Nanobody designs against a Paenibacillus phospholipase

The starting design is a 121-residue nanobody: QVQLVESGGGLVQAGGSLRLSCAASGRSISTYDAGWFRQAPGKEREFVAVVMWNGGDTDYAHSVKGRFTISRDNAKNTVYLQMNSLKPEDTAVYYCAVGGPFGDPSSYYYWGQGTQVTVSS

Its target is a phospholipase from Paenibacillus: MIVMEEKFALPSRSFNYLLALPDAHNQDSVEEWPLILFLHGINRRGDDISLIRDYGLCTRLQQENELPFLLLAPQCPGHSSWTDELEPIMLLLHDILERYNVDRKRVYLTGFSMGGHAAWYYAAHKPGLFAAVSPISGWFNPDQAELLKDVPIWAFHGDSDDVVPFERTHEMIEALKEHNPQVRFTPISGEGHRIMHHAYDQEEWIEWLLSHKHED

Structure prediction before any mutation:
């Protein structure tokens, strides 16, 4: 993996991001690659990119064989939220899609905690953008489940989570049953809030994401 | 659906007290964080106080700490804000909200219609 740590500049603000490319990625090739957008939890906000370097899905860049996708991991500014950052993050994502050889039908979204909420929120507010979404220890308004009717979802939540109650994901899963036939839920028995490794360390999770592609 | 209805607002002189109530209906809010937010004319909505679902821990905006007390009664499905030593700068519409953690307005998804608090000098 080729790992770059950059700032994304907007007219009135900037934020850090990490971009990882497969070594085989070549902008001059016809081969397009999938992309995963990873959104971190609240404690990793700020202007110090080292806070996300060895965190969540980014830990695979240090410990695994080459990954079959581009990894994009922005850093939320301090005292902001991913929901307030929706449009800036979309500008970053579209900049990456223009600059690198990404399969636009194979863009995926995942996040943990605050980023798990953002995974629900971004999928709901940008219909058709993501080919599949994996919220980890997140929450969302179950009364808005219809906004998520067309996207494959695999959600994870610890049943002993004392930060974000398990019920936050469970109520989303129940609400989605009437709207979305492509919903998968893995409760993590006996586990609390910090469960990203139960999703991100399993090859089935990667295979599941990559099996989803938008139709022409 | 959760519906939230605030009450207890009104006009009070500086140094006075008010108690706001937020009655929830539709379903239990016992597993949500519950908070109070306020918005003065021409300003952004700001955090005032939160009481957490787990263990009942609380947090307050610096400007109200020591003067305001948030509490909840899960048996009555109700959230309260006791407001003491009121100042003219506390004048705002006060909103009850329930939802996700961290005191961030964007993490809350059930909101009341608000109750006006006016503090005269």
């Amino acid at each position: 993996m080729i790992v770059m740590e950059e700032k994304f500049a907007l007219p009135s603000r900037s934020f850090n991001y990490l971009l990882a490319l497969p070594d085989a990625h070549n902008q001059d090739s016809v081969e397009e690659w999938p992309l995963i957008l990873f959104l971190h939890g609240i404690n990793r906000r700020g202007d110090d990119i080292s806070l996300i370097r060895d965190y969540g899905l980014c830990t695979r860049l240090q410990q695994e064989n080459e990954l079959p996708f581009l990894l994009l991991a922005p850093q939320c500014p301090g005292h902001s939220s991913w929901t307030d950052e929706l449009e800036p993050i979309m500008l970053l994502l579209h900049d990456i899609l223009e600059r690198y050889n990404v399969d636009r039908k194979r863009v995926y979204l995942t996040g943990f905690s605050m980023g798990g909420h953002a995974a629900w929120y971004y999928a709901a507010h940008k219909p058709g953008l993501f080919a599949a979404v994996s919220p980890i220890s997140g929450w969302f308004n179950p009364d808005q489940a219809e906004l998520l009717k067309d996207v494959p979802i695999w959600a994870f939540h610890g049943d002993s989570d004392d930060v974000v109650p398990f019920e936050r994901t469970h109520e989303m899963i129940e609400a989605l049953k009437e709207h979305n036939p492509q919903v998968r839920f893995t409760p993590i028995s006996g586990e609390g809030h910090r469960i990203m490794h139960h999703a991100y360390d399993q090859e089935e999770w990667i295979e599941w994401l990559l099996s989803h592609k938008h139709e022409d | 659906q959760v519906q939230l209805v605030e009450s207890g607002g009104g006009l009070v002189q500086a140094g006075g007290s008010l108690r706001l109530s937020c009655a929830a209906s539709g379903r239990s809010i016992s597993t949500y964080d519950a908070g109070w937010f306020r918005q003065a004319p021409g300003k952004e909505r700001e955090f005032v106080a939160v009481v957490m679902w787990n263990g009942g821990d609380t947090d307050y905006a610096h400007s109200v700490k020591g003067r305001f007390t948030i509490s909840r009664d899960n048996a009555k499905n109700t959230v309260y804000l006791q407001m003491n030593s009121l100042k003219p700068e506390d004048t705002a519409v006060y909103y009850c909200a329930v939802g996700g953690p961290f005191g961030d307005p964007s993490s809350y998804y059930y909101w009341g219609q608000g109750t006006q608090v006016t503090v005269s000098s």

Every structure and binding outcome here is computed, and none is measured. Numbering is sequential along each chain, with no antibody scheme.

The binder's CDR3 loop gathers Pro101, Phe102, Ser107 and Tyr109 around target Trp139, while its Asp104 and Ser106 lie by target Ser81, Thr83 and Asp84. In CDR2, Trp53 rests against target Asp162 and Pro165. In CDR1, Thr31 and Tyr32 meet target Arg168, and Arg27 forms salt bridges with target Asp143 and Glu171.

The first design makes two binder swaps, P101F and S107T, where both old residues touch only target Trp139. Swapped into the starting design, the pair boosts predicted binding, and this becomes the current lead. Phe101 reaches target Val163 and Val164 as well as Trp139, and Thr107 adds target His117. The aromatic ring plausibly covers more nonpolar surface than proline, though this design cannot separate the two swaps.

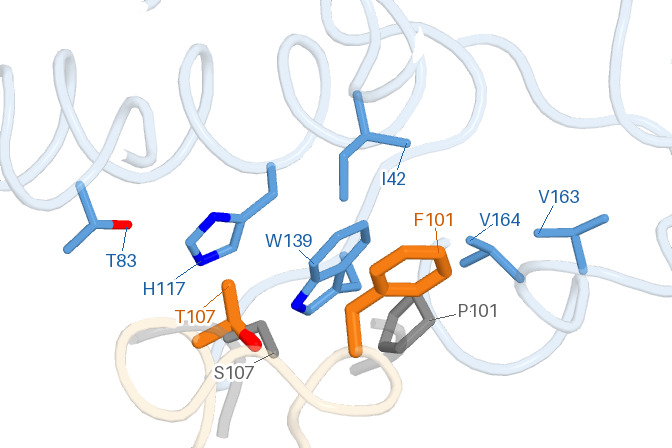
P101F and S107T near target His117, Trp139, Val163 and Val164, with old side chains gray, new ones orange and target residues blue. Each close-up shows one of several predicted models, with close polar atoms joined by dashes; the description keeps to bonds found in a majority of the models.

Next is D104L, at a binder aspartate that now only grazes target Ser81. According to the prediction, this variant binds far better than the current lead, and it takes over. Leu104 sits against target Ile42, and new hydrogen bonds join binder Ser106 to target Asp84 and the binder's Gly99 backbone to target Trp139. The gain probably reflects both added hydrophobic contact and removal of a negative charge near Asp84.

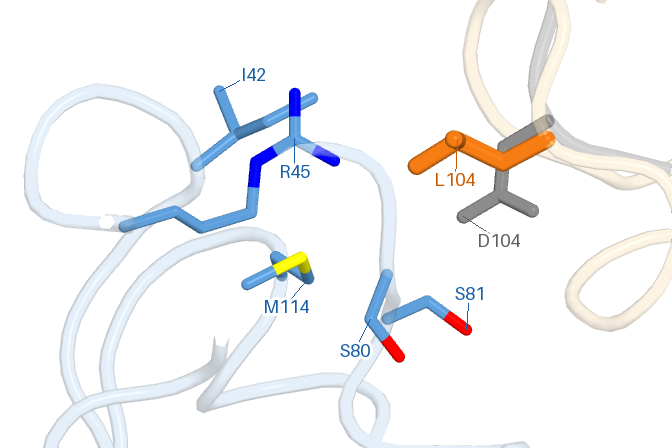
D104L beside target Ile42, Ser81 and Met114.

The third design combines F101S and S106Y. Binder Phe101 touches target Ile42, Trp139, Val163 and Val164, while binder Ser106 hydrogen-bonds to target Ser81 and Asp84 and leans on Thr83. With both swaps in, binding is expected to fall sharply, so the current lead stays. Ser101 keeps only Trp139, and Tyr106 lies against Thr83 and Asp84 without the hydrogen bonds. Binder Phe102 picks up some of the vacated surface, apparently too little to compensate. Either swap could contribute to the loss.

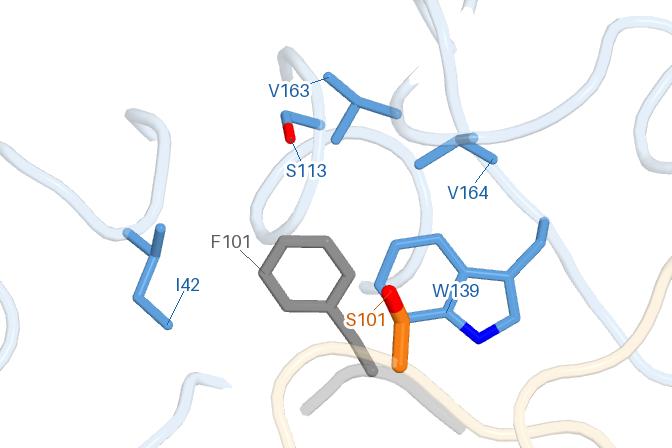
F101S among target Ile42, Trp139, Val163 and Val164.

F101P and T107S restore two starting residues, replacing the ring on the target's hydrophobic patch and the threonine against target Trp139. This variant is thought to leave the binder much less able to bind, and is dropped. Ser107 still meets Trp139, but Pro101 gives up target Ile42 and Val163, and binder Gly99 loses its backbone hydrogen bonds to target Trp139 and Arg168. The contacts point toward position 101 without isolating it.

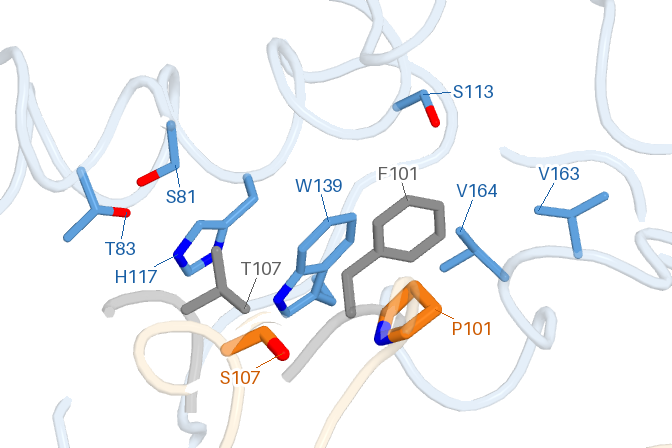
F101P and T107S with target His117, Trp139, Val163 and Val164.

The next design pairs R27N with T107S. Binder Arg27 makes salt bridges with target Asp143 and Glu171, and binder Thr107 touches target Trp139. Swapped into the current lead, the pair leaves predicted binding about the same and is not kept. Asn27 has no lasting contact, and Ser107 only brushes target His117 and Trp139. Both the salt bridges and the threonine methyl seem dispensable, the former perhaps because water competes for exposed charges.

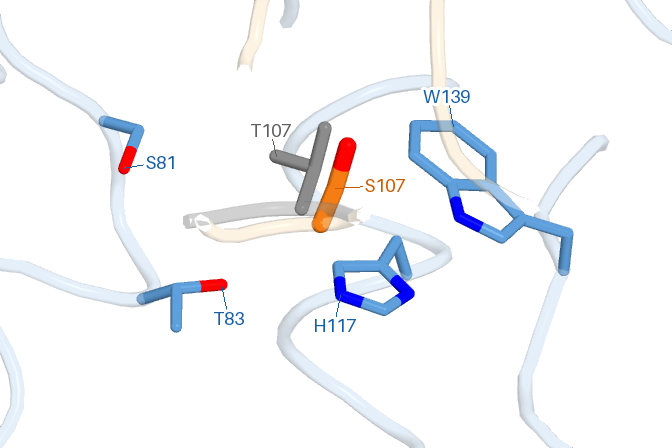
T107S near target Thr83, His117 and Trp139.

W53Y and G100Q follow. Binder Trp53 rests on target Asp162 and Pro165 and hydrogen-bonds to the Val163 backbone, while binder Gly100 skims target Trp139 and Arg168. The prediction has this variant binding far worse than the current lead, which stands. Tyr53 retains only Pro165. Gln100 presses against Trp139 and Arg168, but binder Gly99 loses its bonds to both. Losing the indole, reshaping the loop, or both could be responsible.

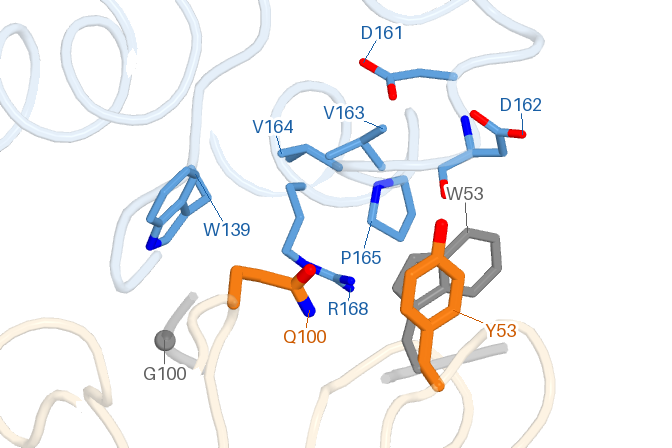
W53Y and G100Q with target Trp139, Asp162, Val163, Pro165 and Arg168.

F101P now goes in alone, replacing the ring that spans target Ile42, Trp139, Val163 and Val164. Binding is expected to decrease greatly relative to the current lead, so Phe101 stays. Proline touches only Trp139, and the binder's Gly99 hydrogen bonds disappear again. This isolates position 101, where phenylalanine likely both fills the patch and helps seat the neighboring backbone.

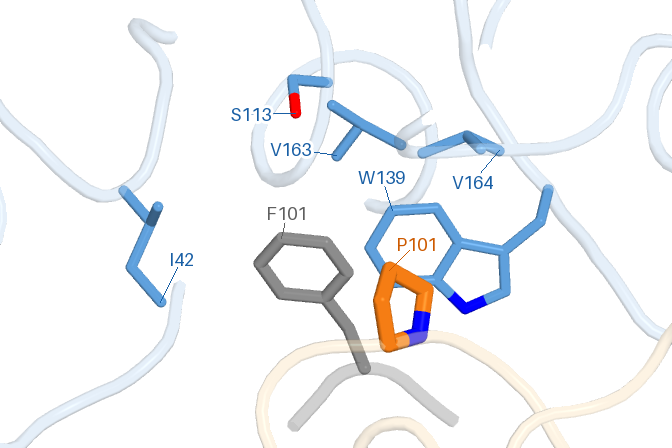
F101P facing target Ile42, Trp139, Val163 and Val164.

The eighth design carries G100S and S106N. The binder's glycine lightly touches target Trp139 and Arg168, and its serine bonds to target Ser81 and Asp84. The variant is thought to leave the binder less able to bind, and is set aside. Ser100 gains a hydrogen bond to Trp139, but binder Gly99 loses both of its own, and Asn106 bonds to Asp84 without Ser81. A side chain at 100 may disturb a backbone shape that glycine allows, although the change at 106 could also matter.

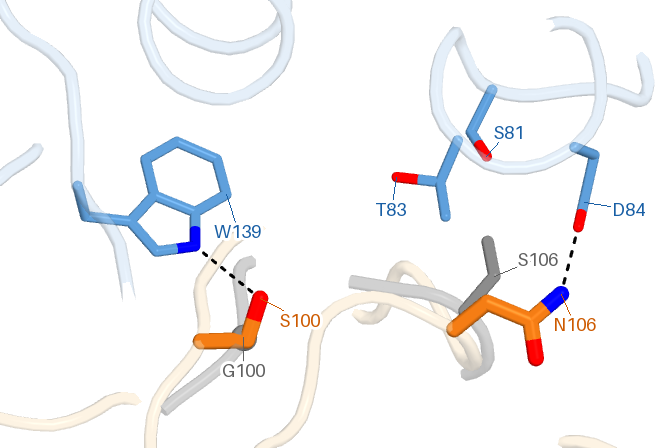
G100S and S106N beside target Ser81, Thr83, Asp84 and Trp139.

D57S in CDR2 and P105M in CDR3 replace two binder residues with no persistent target contact. Swapped in together, they improve predicted binding, and this design becomes the current lead. Neither new residue makes a persistent contact either, so the contacts do not explain the gain, and neither swap can be credited alone.

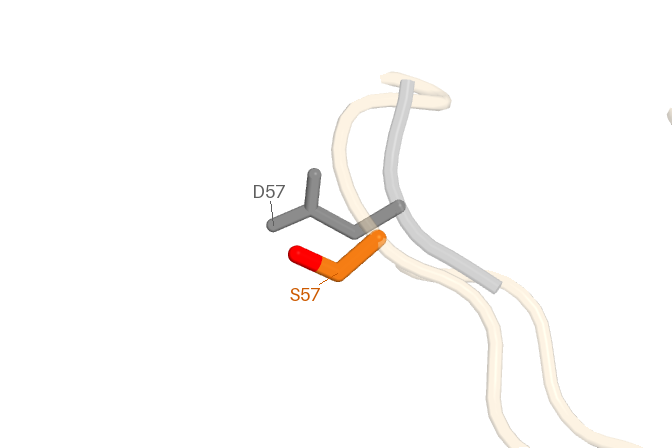
D57S, with no target residue near enough to draw.

T31G and N54G remove two binder side chains, one resting on target Glu167 and the other just reaching target Asp162. According to the prediction, the variant binds worse than the current lead, and it is discarded. Gly31 only grazes target Pro165 and Arg168, Gly54 holds no contact, and binder Tyr32 loses its packing against target Glu171. Lost contact area or floppier loops may account for the decline.

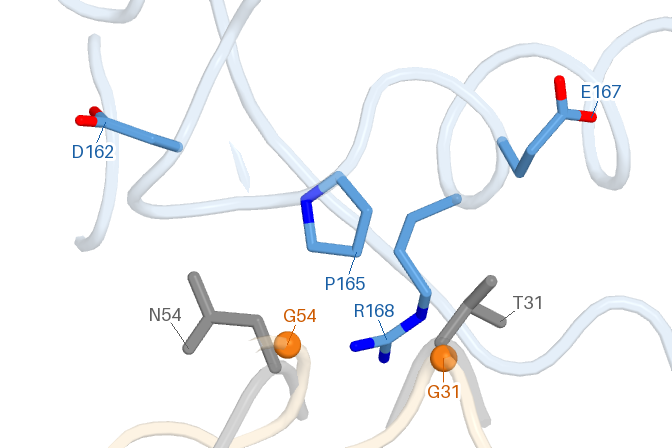
T31G and N54G near target Asp162, Pro165, Glu167 and Arg168.

Y110S replaces a binder tyrosine that hydrogen-bonds to target Asp143. With this swap, binding is expected to stay roughly level, and the current lead is retained. Ser110 makes no stable contact, and the bonds from binder Gln1 to Asp143 and from binder Tyr109 to the target's Phe140 backbone also go. These polar contacts appear to contribute little.

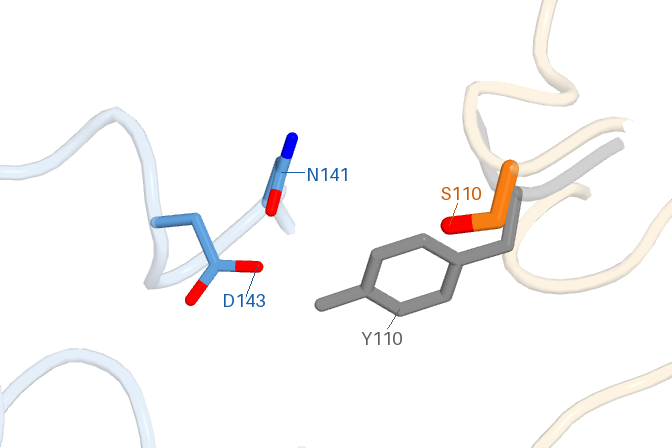
Y110S beside target Asn141 and Asp143.

G100K and T107I change the binder glycine that skims target Trp139 and Arg168 and the threonine lying against Trp139. The variant is thought to leave the binder far less able to bind, and is not carried forward. No reliable bound arrangement emerges, so there are no contacts to read. A long, positive lysine near Arg168 is a plausible cause, but crowding by isoleucine cannot be excluded.

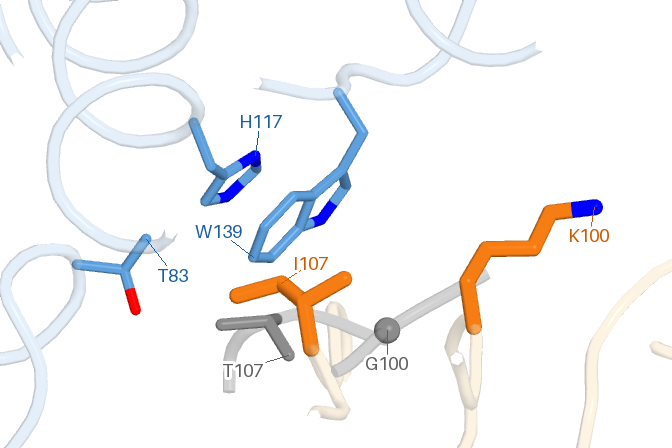
G100K and T107I with target Thr83, His117 and Trp139.

Next come F101H and T107A. Both old residues touch target Trp139, and the phenylalanine also covers target Ile42, Val163 and Val164. Swapped into the current lead, the pair impairs predicted binding and is dropped. His101 meets target Trp139, Val164 and Pro165 but leaves Ile42 and Val163. Ala107 touches target His117 and Trp139, with a backbone hydrogen bond to the latter. The smaller, more polar histidine probably suits the patch less well, though its effect is not isolated.

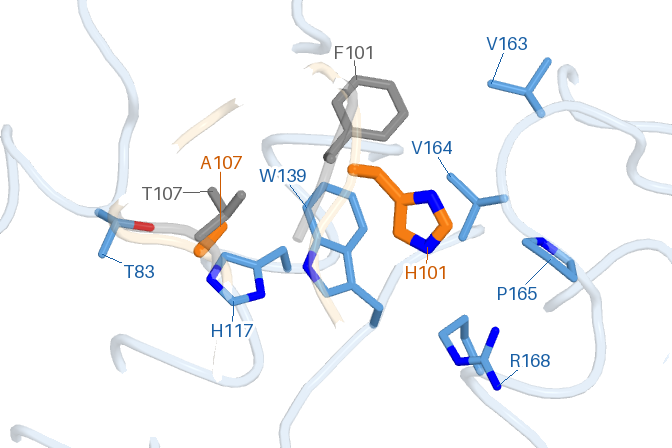
F101H and T107A among target His117, Trp139, Val164 and Pro165.

S106D alters the binder serine that rests on target Thr83 and bonds to Ser81 and Asp84. Binding is expected to decrease relative to the current lead, so the serine stays. Asp106 lies against Thr83 and Asp84 with neither hydrogen bond. The likely cost is those lost bonds plus repulsion between neighboring carboxylates.

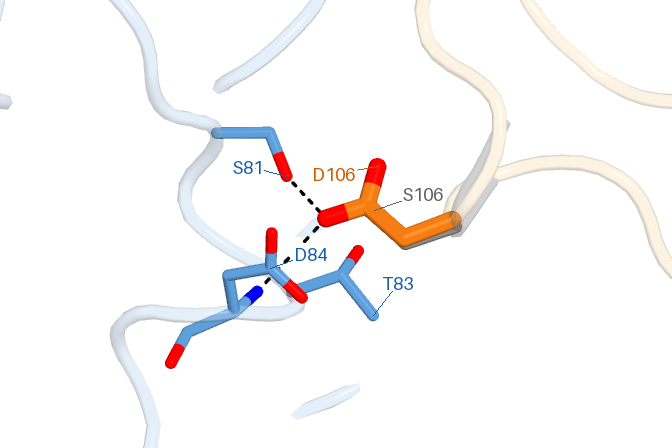
S106D next to target Ser81, Thr83 and Asp84.

F101G and L104F replace the binder ring spanning target Ile42, Trp139, Val163 and Val164 and the leucine that now touches target Ile42, Ser81 and Met114. According to the prediction, this variant binds worse than the current lead, which is kept. Gly101 scarcely reaches Trp139. Phe104 keeps the leucine's partners and adds target Arg45, and binder Phe102 settles onto Ile42, Met114 and Trp139. Nearby rings apparently cannot fully replace the one at 101.

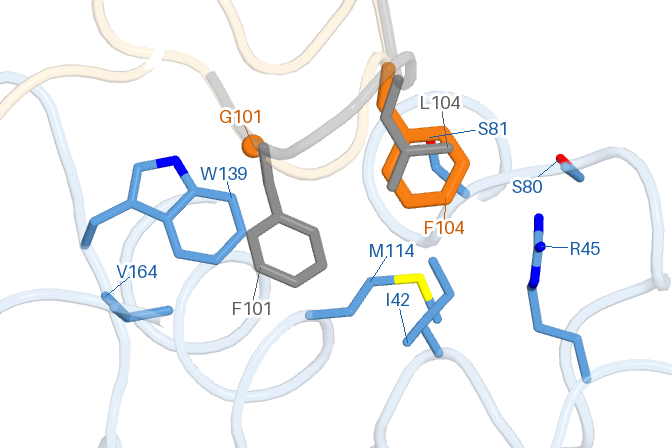
F101G and L104F with target Ile42, Arg45, Met114 and Trp139.

The best design overall carries D57S, P101F, D104L, P105M and S107T, and is predicted to bind far better than the start, with a confidently modelled interface: QVQLVESGGGLVQAGGSLRLSCAASGRSISTYDAGWFRQAPGKEREFVAVVMWNGGSTDYAHSVKGRFTISRDNAKNTVYLQMNSLKPEDTAVYYCAVGGFFGLMSTYYYWGQGTQVTVSS

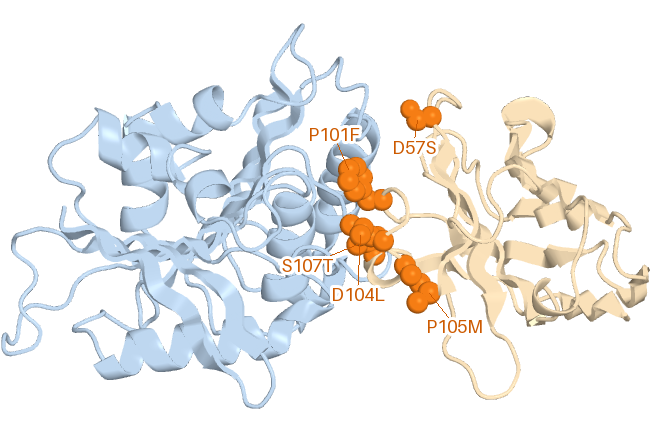
The final complex, with the target pale blue, the binder pale orange and side chains that differ from the start as orange spheres.

The predictions favor a binder whose CDR3 covers the target's hydrophobic surface. The clearest preferences are phenylalanine at 101, across target Ile42, Trp139, Val163 and Val164, and a nonpolar residue such as leucine at 104, against target Ile42 and Met114. Position 106 does best with a small, neutral serine that bonds to target Ser81 and Asp84. On evidence from paired swaps only, the predictions also favor binder Gly100 beside the hydrogen-bonding Gly99 backbone, Trp53, Thr31 with Asn54, and Ser57 with Met105. Binder positions 27, 107 and 110 tolerate the smaller polar residues tried. The things to avoid are acidic side chains near target Asp84, a small or polar residue at binder position 101, and probably any side chain at binder position 100.